Biochemist: The target is a tetratricopeptide repeat-containing protein from Halovenus, possibly just one domain of it.

Target: MSHDSPPDVTAVLGQLLSAGQQAAEDGDTETALSTVESAERVISNKVPNEHERKRLLHGCQRVRAHLGPDGTGDGAVAAEYLAAMERQVGEE

Starting nanobody, numbered sequentially: EVQLVESGGGLVQAGGSLRLSCAASGSISSISLMGWYRQAPGKQRVVVASISESGSTAYSNSVKGRFTISRDNAKNTVYLQMNSLKPEDTAVYYCWLDADMINDYWGQGTQVTVSS

Co-folded model of the target and the binder:
């Protein structure tokens, strides 16, 4: 039996982080950033565990630092971060 | 706690080279990302180069082809080889690492000044 918040939130975040990873790998920086912004909203509003929320938001900050206006424009490191974040959401 | 020890900055003429290094020590369980940021006067601190534990690298467009980042995982040390330096590279360069994907650690910064 699944609970409304944790299972549904995990599924949504997994999808967003996976999409962001793919966009970053493809060099589509705009899509990757938009996807991370969507993930940040979900994390801030719907992840109840403070430590998990803080860790995931930290990861989002790192991705934005790399992909933002003064970032690298190369998505490989950002994609590794997004993959690691996805593993943390779906596993312990 | 984690400590970062930077070295290698200084004054160099345009076209010259410098090599920065940064060693991390202390209670380090996992380092997911290491790298270098820089802050020019009056500007925000921005990423210059980063390297993941697996060896994936990223470079800002302004330094691609001129700078090379590398790491020695056994020594928890990151290096930045800076070639073909330009006056625009003048900044304080900060070593940075992310431990356990939650904790940022920053060096004290090292000044790099490129004269024309």
């Amino acid at each position: 039996m699944s609970h409304d918040s944790p299972p549904d939130v995990t599924a949504v975040l997994g999808q967003l982080l996976s999409a962001g990873q793919q966009a970053a790998e493809d060099g589509d920086t705009e899509t990757a950033l938009s996807t991370v912004e969507s993930a940040e909203r979900v994390i801030s509003n719907k992840v109840p565990n403070e430590h998990e929320r803080k860790r995931l938001l930290h990861g989002c900050q790192r991705v934005r630092a790399h992909l933002g206006p003064d970032g690298t424009g190369d998505g490989a490191v950002a994609a590794e971060y997004l993959a690691a974040m996805e593993r943390q959401v779906g596993e312990e | 706690e984690v400590q970062l020890v930077e070295s290698g900055g200084g004054l160099v003429q345009a076209g010259g080279s410098l090599r920065l290094s940064c060693a991390a020590s202390g209670s380090i369980s996992s380092i997911s990302l290491m790298g270098w940021y820089r802050q020019a006067p009056g500007k925000q601190r921005v990423v210059v180069a980063s390297i993941s534990e697996s060896g994936s690298t990223a470079y800002s467009n302004s330094v691609k082809g001129r700078f090379t980042i590398s790491r020695d995982n056994a020594k928890n040390t990151v290096y930045l080889q800076m070639n073909s330096l330009k006056p625009e590279d003048t900044a304080v360069y900060y070593c940075w690492l992310d431990a356990d994907m939650i904790n940022d650690y920053w060096g004290q910064g090292t000044q790099v000044t490129v004269s024309s």

Structural biologist: All structures and outcomes here are computed predictions, not measurements.

Biochemist: The first trial is D104E, in CDR3. The binder's Asp104 lies against the target's His58 and forms a salt bridge with its Arg62. Does the substitution make the association less stable?

Structural biologist: Yes, predicted stability drops, and no reliable binding mode emerges. The charge is unchanged, so the extra length may be awkward in this setting.

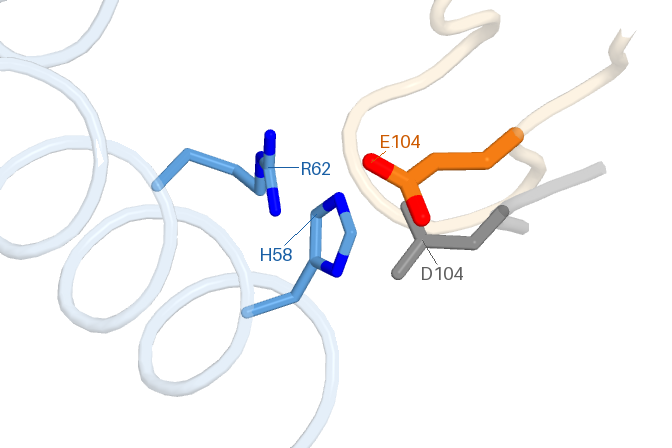
D104E near the target's His58 and Arg62, with the old side chain gray, the new one orange and target residues blue. In every panel, a dashed line is a polar contact in that particular model; some don't hold up in repeat predictions, and the text doesn't count them.

Biochemist: Next come A58G and D98Y. The binder's Ala58, in CDR2, touches the target's Thr72 and Val77, while Asp98, in CDR3, hydrogen-bonds to the target's His58 and Tyr81. Does this variant bind less well?

Structural biologist: Yes, far less well in the prediction, with no dependable placement. Losing the methyl group or swapping a carboxylate for a bulky ring could be responsible.

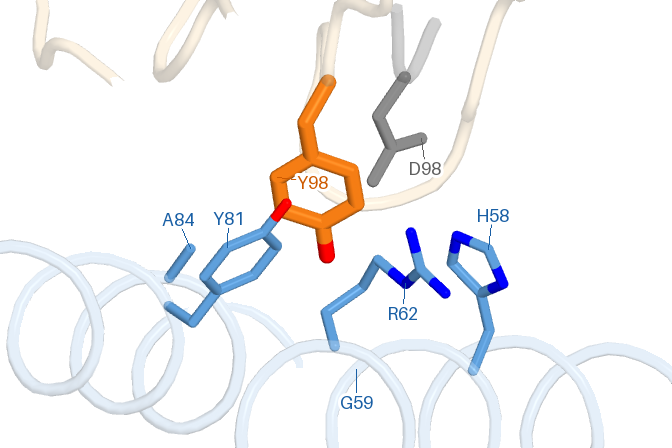
D98Y with the target's His58, Arg62 and Tyr81.

Biochemist: Met101, in CDR3, rests against the target's Tyr81 and Ala84. If built, would M101N beat the running best?

Structural biologist: Probably not; they'd be about even. Asparagine only grazes the target, but the backbone of the binder's Asp100 gains a hydrogen bond to the target's Arg55, perhaps compensating.

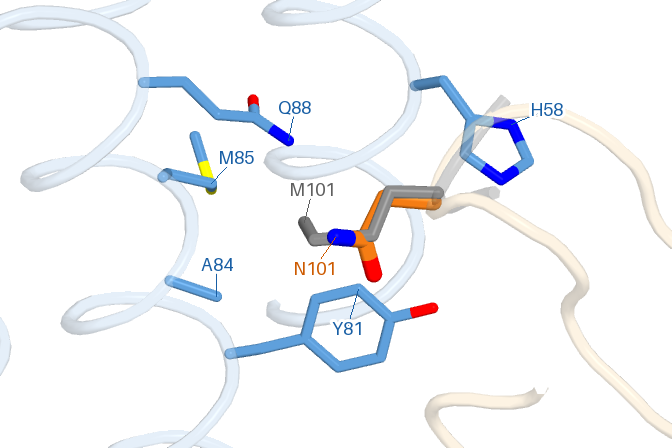
M101N with the target's His58, Tyr81 and Ala84.

Biochemist: Could M101Y with D104E, replacing those same methionine and aspartate side chains, give a tighter hold?

Structural biologist: Yes, the modelled hold is tighter, making this the running best. Tyr101 covers the target's Glu80, Tyr81 and Ala84 and hydrogen-bonds to Glu80. Glu104 touches the target's His58 but lacks the salt bridge. Since D104E alone hurts, the tyrosine probably supplies the gain, offering both a broad ring and a hydroxyl to this helix.

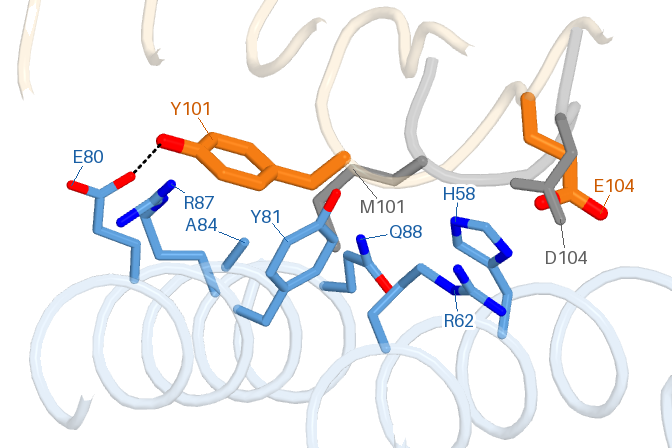
M101Y and D104E with the target's His58, Arg62, Glu80, Tyr81 and Ala84.

Biochemist: D98T with Y101K replaces that tyrosine and the aspartate bonded to the target's His58 and Tyr81. Is the association less stable?

Structural biologist: Yes, it is predicted to be much less stable, with no convincing arrangement. The ring and the carboxylate vanish together, so I can't apportion blame.

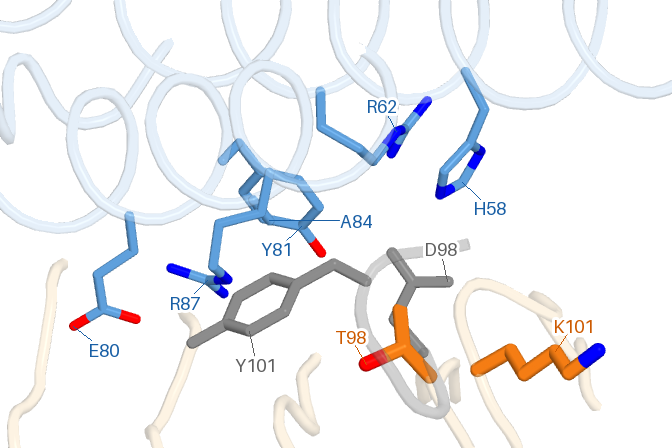
Y101K and D98T with the target's His58, Glu80 and Tyr81.

Biochemist: Does Y101T alone, replacing the ring over the target's Glu80, Tyr81 and Ala84, bind less well than the running best?

Structural biologist: Yes, computed binding is far weaker and the placement uncertain. Threonine presumably can't span that patch, though size isn't everything, since asparagine is tolerated in the starting design.

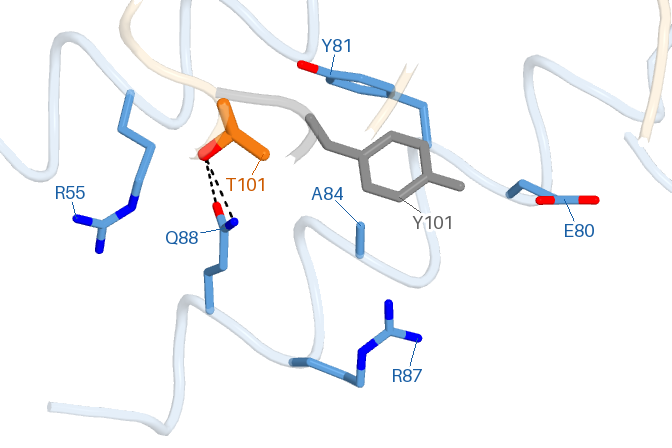
Y101T with the target's Glu80, Tyr81 and Ala84.

Biochemist: The binder's Ala58 now touches the target's Thr72 and Asp74. Would an A58I variant beat the running best?

Structural biologist: Probably not; it would fall short. Isoleucine meets the target's Ala76 and Val77, but the binder shifts. Despite new polar contacts, its Val46 and Val47 lose the target's Asp70 and Gly71, and its Trp96 leaves the target's Arg62. The branched side chain may be too bulky for the original fit.

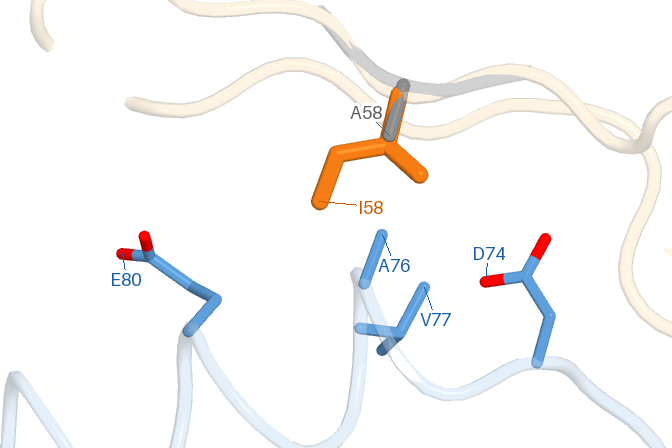
A58I with the target's Asp74, Ala76 and Val77.

Biochemist: Leu33, in CDR1, sits against the target's Val77 and Tyr81. Could L33T tighten the hold?

Structural biologist: Yes, a tighter hold is predicted, and we carry it forward. Thr33 keeps touching the target's Tyr81 and adds a hydrogen bond to it. The binder's Val47 and Ser50 also settle against the target's His66, and its Ser56 bonds to the target's Glu80 again. A small hydroxyl-bearing residue seems to suit the tyrosine while letting CDR2 seat well.

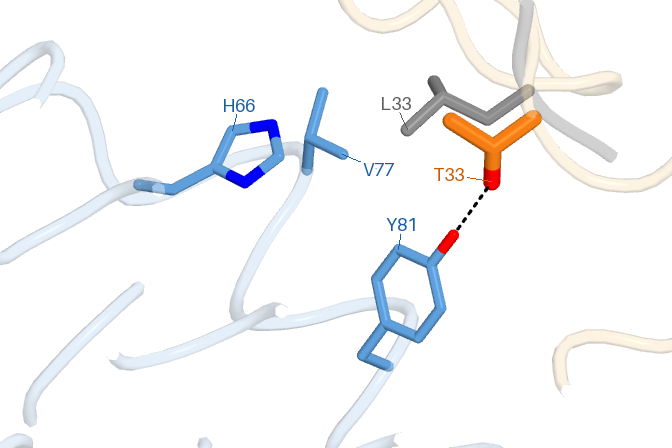
L33T with the target's His66, Val77 and Tyr81.

Biochemist: Does T33Q, replacing that threonine bonded to the target's Tyr81, destabilize the association?

Structural biologist: Yes, modelled stability falls. Glutamine still touches Tyr81 but bonds to the target's Glu80 instead. The binder's Ser52 loses its own bond to Glu80, and its Ser50 leaves the target's His66. The longer side chain may compete with its neighbours.

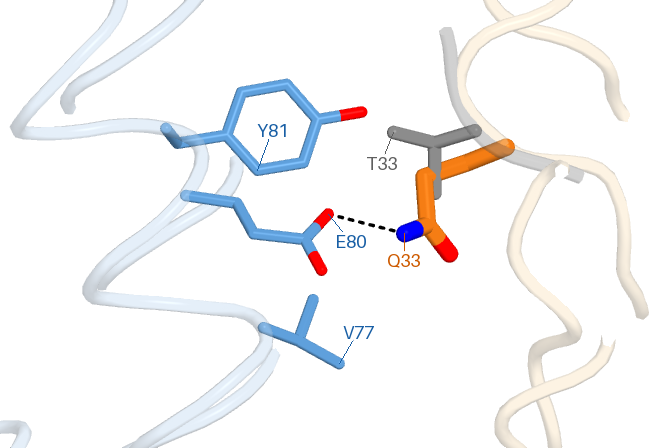
T33Q with the target's Val77, Glu80 and Tyr81.

Biochemist: Ser50, in CDR2, nestles against the target's His66 and hydrogen-bonds to it. Does S50R bind less well?

Structural biologist: Yes, far less well by prediction, with no trustworthy complex. Arginine is probably too large here, and would bring positive charge near the target's Arg62.

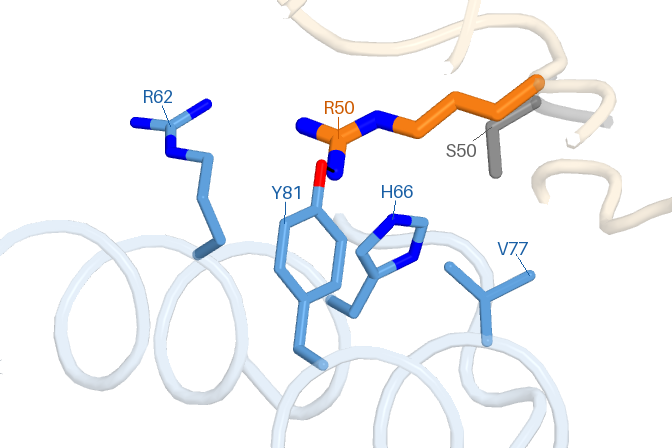
S50R with the target's Arg62 and His66.

Biochemist: T33I with Y101P replaces the binder's hydrogen-bond partners for the target's Tyr81 and Glu80. Would that beat the running best?

Structural biologist: Probably not; they'd be roughly level. Ile33 contacts the target's Val77 and Tyr81, Pro101 moves to the target's Arg55, and the binder's Ile102 switches to the target's His58. A rearranged CDR3 may compensate, but the contacts don't fully explain the tie. We keep Thr33 and Tyr101.

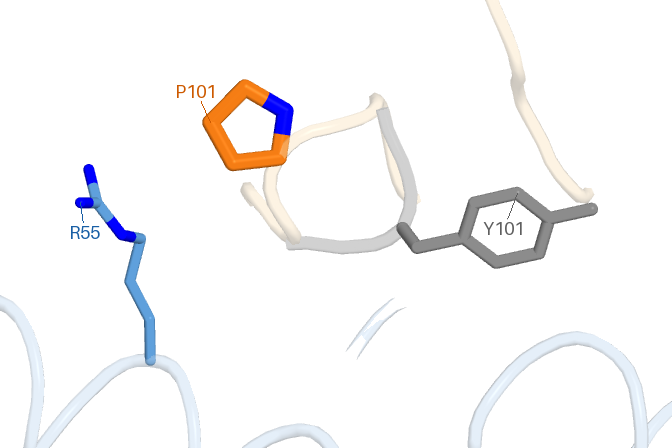
Y101P with the target's Arg55.

Biochemist: In the running best, the binder's Asp98 and Glu104 both touch the target's His58 and now form salt bridges with its Arg62. Could D98V with E104W give a tighter hold?

Structural biologist: No, the expected hold is much looser, and the binder finds no clear position. Removing both acids plausibly leaves that arginine without a counter-charge, though their separate effects are unknown.

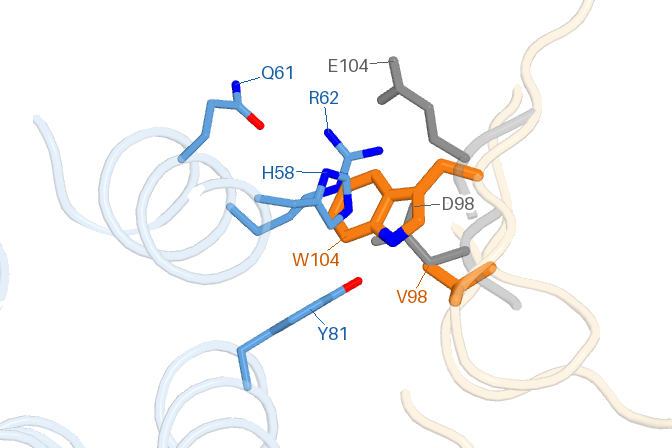
E104W and D98V with the target's His58, Arg62 and Tyr81.

Biochemist: Does S50M with D98G make the association less stable? The serine bonds to the target's His66, and the aspartate to its His58, Arg62 and Tyr81.

Structural biologist: Yes, predicted stability falls sharply, leaving no credible docking. Methionine may crowd His66, while glycine offers none of the aspartate's side-chain bonds. Either could suffice.

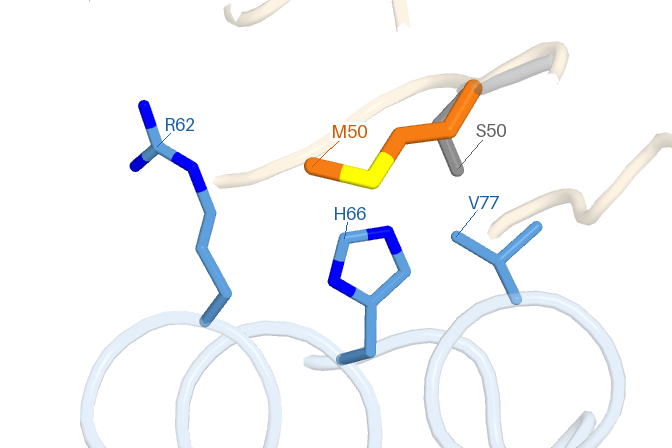
S50M with the target's Arg62, His66 and Val77.

Biochemist: Ser52, in CDR2, hydrogen-bonds to the target's Glu80. Does S52R bind less well than the running best?

Structural biologist: Yes, less well in the model. Arginine touches the target's Val77 and forms a salt bridge with Glu80, but the binder's Ser54 loses its bond to that glutamate, and contacts with the target's His66 thin out. The charge pair apparently doesn't repay disturbing the serine cluster.

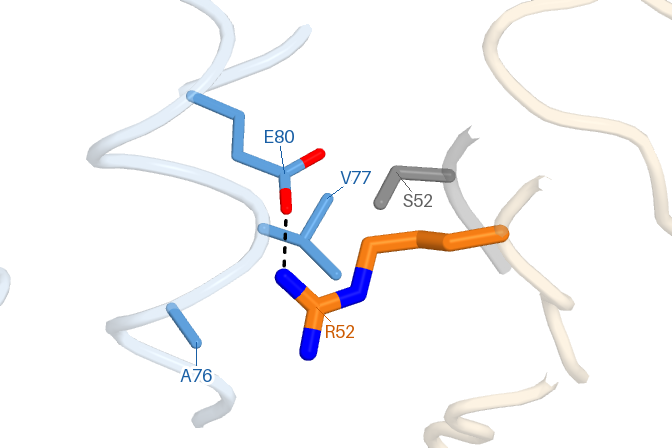
S52R with the target's Ala76, Val77 and Glu80.

Biochemist: Would D98G alone, removing the side chain bonded to the target's His58, Arg62 and Tyr81, beat the running best?

Structural biologist: Probably not; it would fall far short. Glycine scarcely reaches Tyr81, the binder shifts, and its Thr33 loses that tyrosine too. New hydrogen bonds elsewhere don't make up for it. This isolates Asp98 as a likely anchor, consistent with the large losses whenever it is replaced.

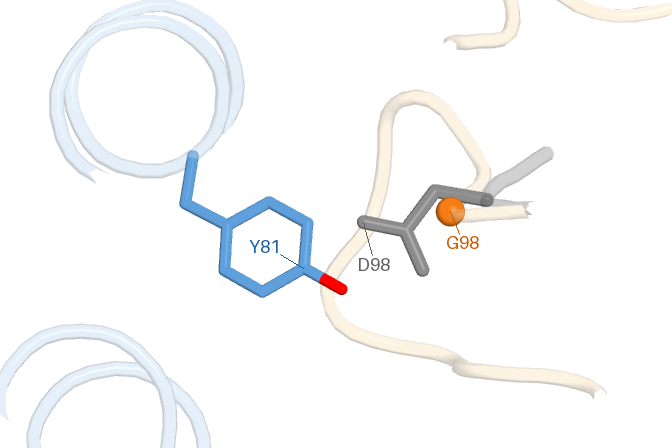
D98G with the target's Tyr81.

Biochemist: Ile102, in CDR3, leans on the target's Arg55. Could I102T tighten the hold?

Structural biologist: Yes, the computed hold tightens, so this becomes the running best. Threonine keeps the Arg55 contact, and the binder's Val47 regains the target's Thr72. A smaller, polar side chain may be more comfortable beside the charged arginine, though the contacts change little.

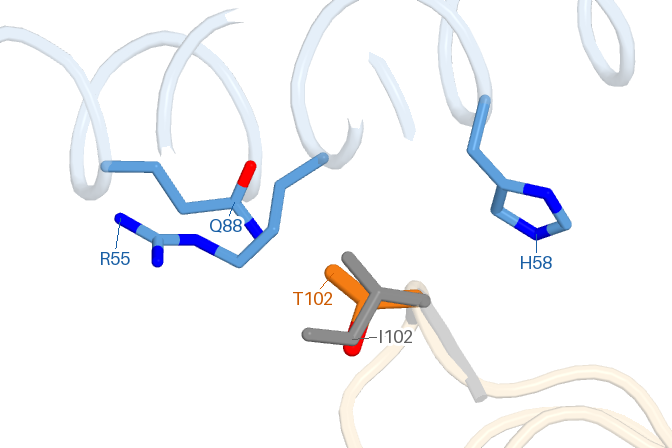
I102T with the target's Arg55, His58 and Gln88.

Biochemist: S52A with Y101S replaces binder residues that both hydrogen-bond to the target's Glu80. Is the association less stable?

Structural biologist: Yes, less stable as modelled. Both new side chains merely brush the target, and the binder's Asp98 loses its salt bridge to the target's Arg62. Weaker engagement of Glu80 is a plausible cause, but neither substitution is isolated.

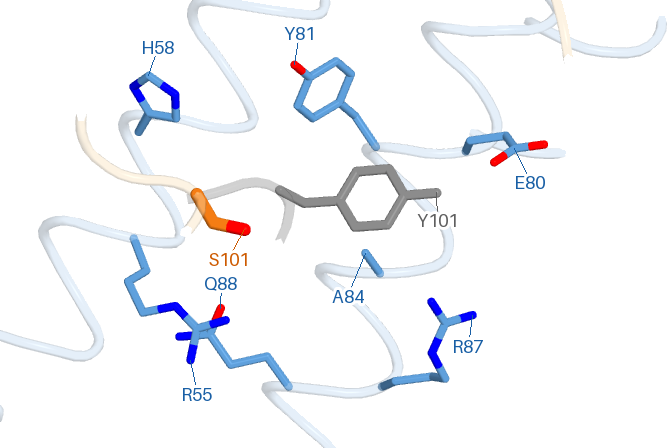
Y101S with the target's Glu80, Tyr81 and Ala84.

Biochemist: Now T57Y with A99L. Thr57, in CDR2, only skims the target's Asp74, Ala76 and Val77, and Ala99, in CDR3, makes no lasting contact. Does this variant bind less well?

Structural biologist: No, it is predicted to bind better, and both substitutions stay. Tyr57 still only skims the surface, and Leu99 has no consistent partner. The binder's Ser56 gains contact with the target's Ala76, while its Ala58 loses the target's Val77. The contacts don't explain the gain; an effect on loop shape is possible.

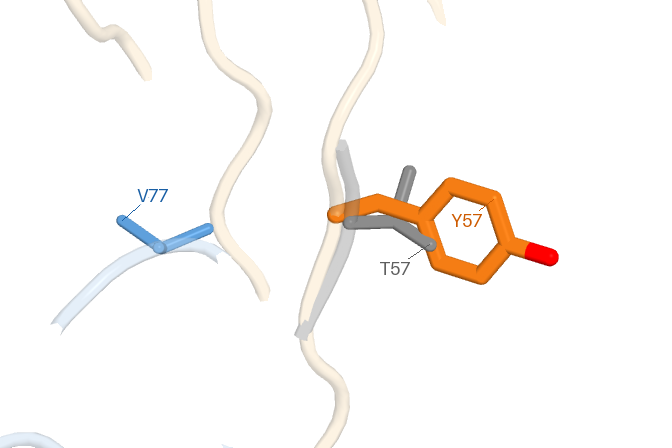
T57Y with the target's Val77.

Biochemist: Which design comes out best overall?

Structural biologist: That last one, carrying L33T, T57Y, A99L, M101Y, I102T and D104E. Its interface is confidently modelled, and its predicted binding is far better than the starting design's.

Final nanobody: EVQLVESGGGLVQAGGSLRLSCAASGSISSISTMGWYRQAPGKQRVVVASISESGSYAYSNSVKGRFTISRDNAKNTVYLQMNSLKPEDTAVYYCWLDLDYTNEYWGQGTQVTVSS

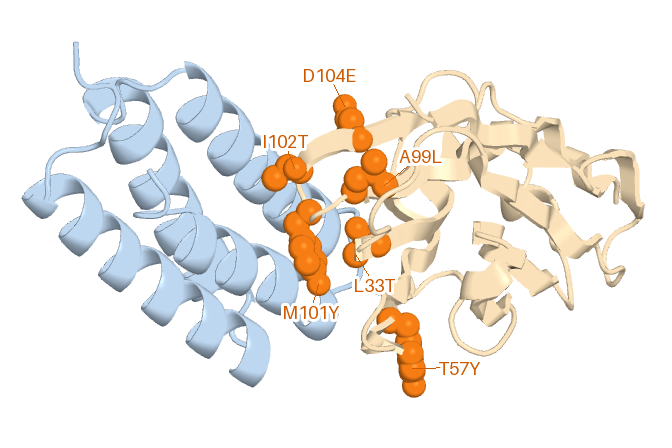
The final complex, with the target pale blue, the binder pale orange and side chains that differ from the start as orange spheres.

Biochemist: So what does this target want from a binder?

Structural biologist: The predictions favor aspartate at binder position 98, linking the target's His58, Arg62 and Tyr81. The binder's Glu104, Trp96 and Tyr37 also engage that arginine, although glutamate at 104 shows no benefit by itself. Tyrosine at 101 suits the target's Glu80, Tyr81 and Ala84, with threonine favored at 33 beside the target's Tyr81 and at 102 beside its Arg55.

In CDR2 they favor small side chains: serine at 50 for the target's His66, serines at 52, 54 and 56 around its Glu80, and alanine at 58 beside the target loop that the binder's framework Val46 and Val47 also touch. Tyr57 and Leu99 are favored as a pair, for unclear reasons.

The predictions argue against replacing the binder's Asp98, putting glutamine at 33 or threonine at 101, and adding bulk at 50, 52 or 58. Even a new salt bridge can be a poor trade when it disturbs the neighbouring contacts.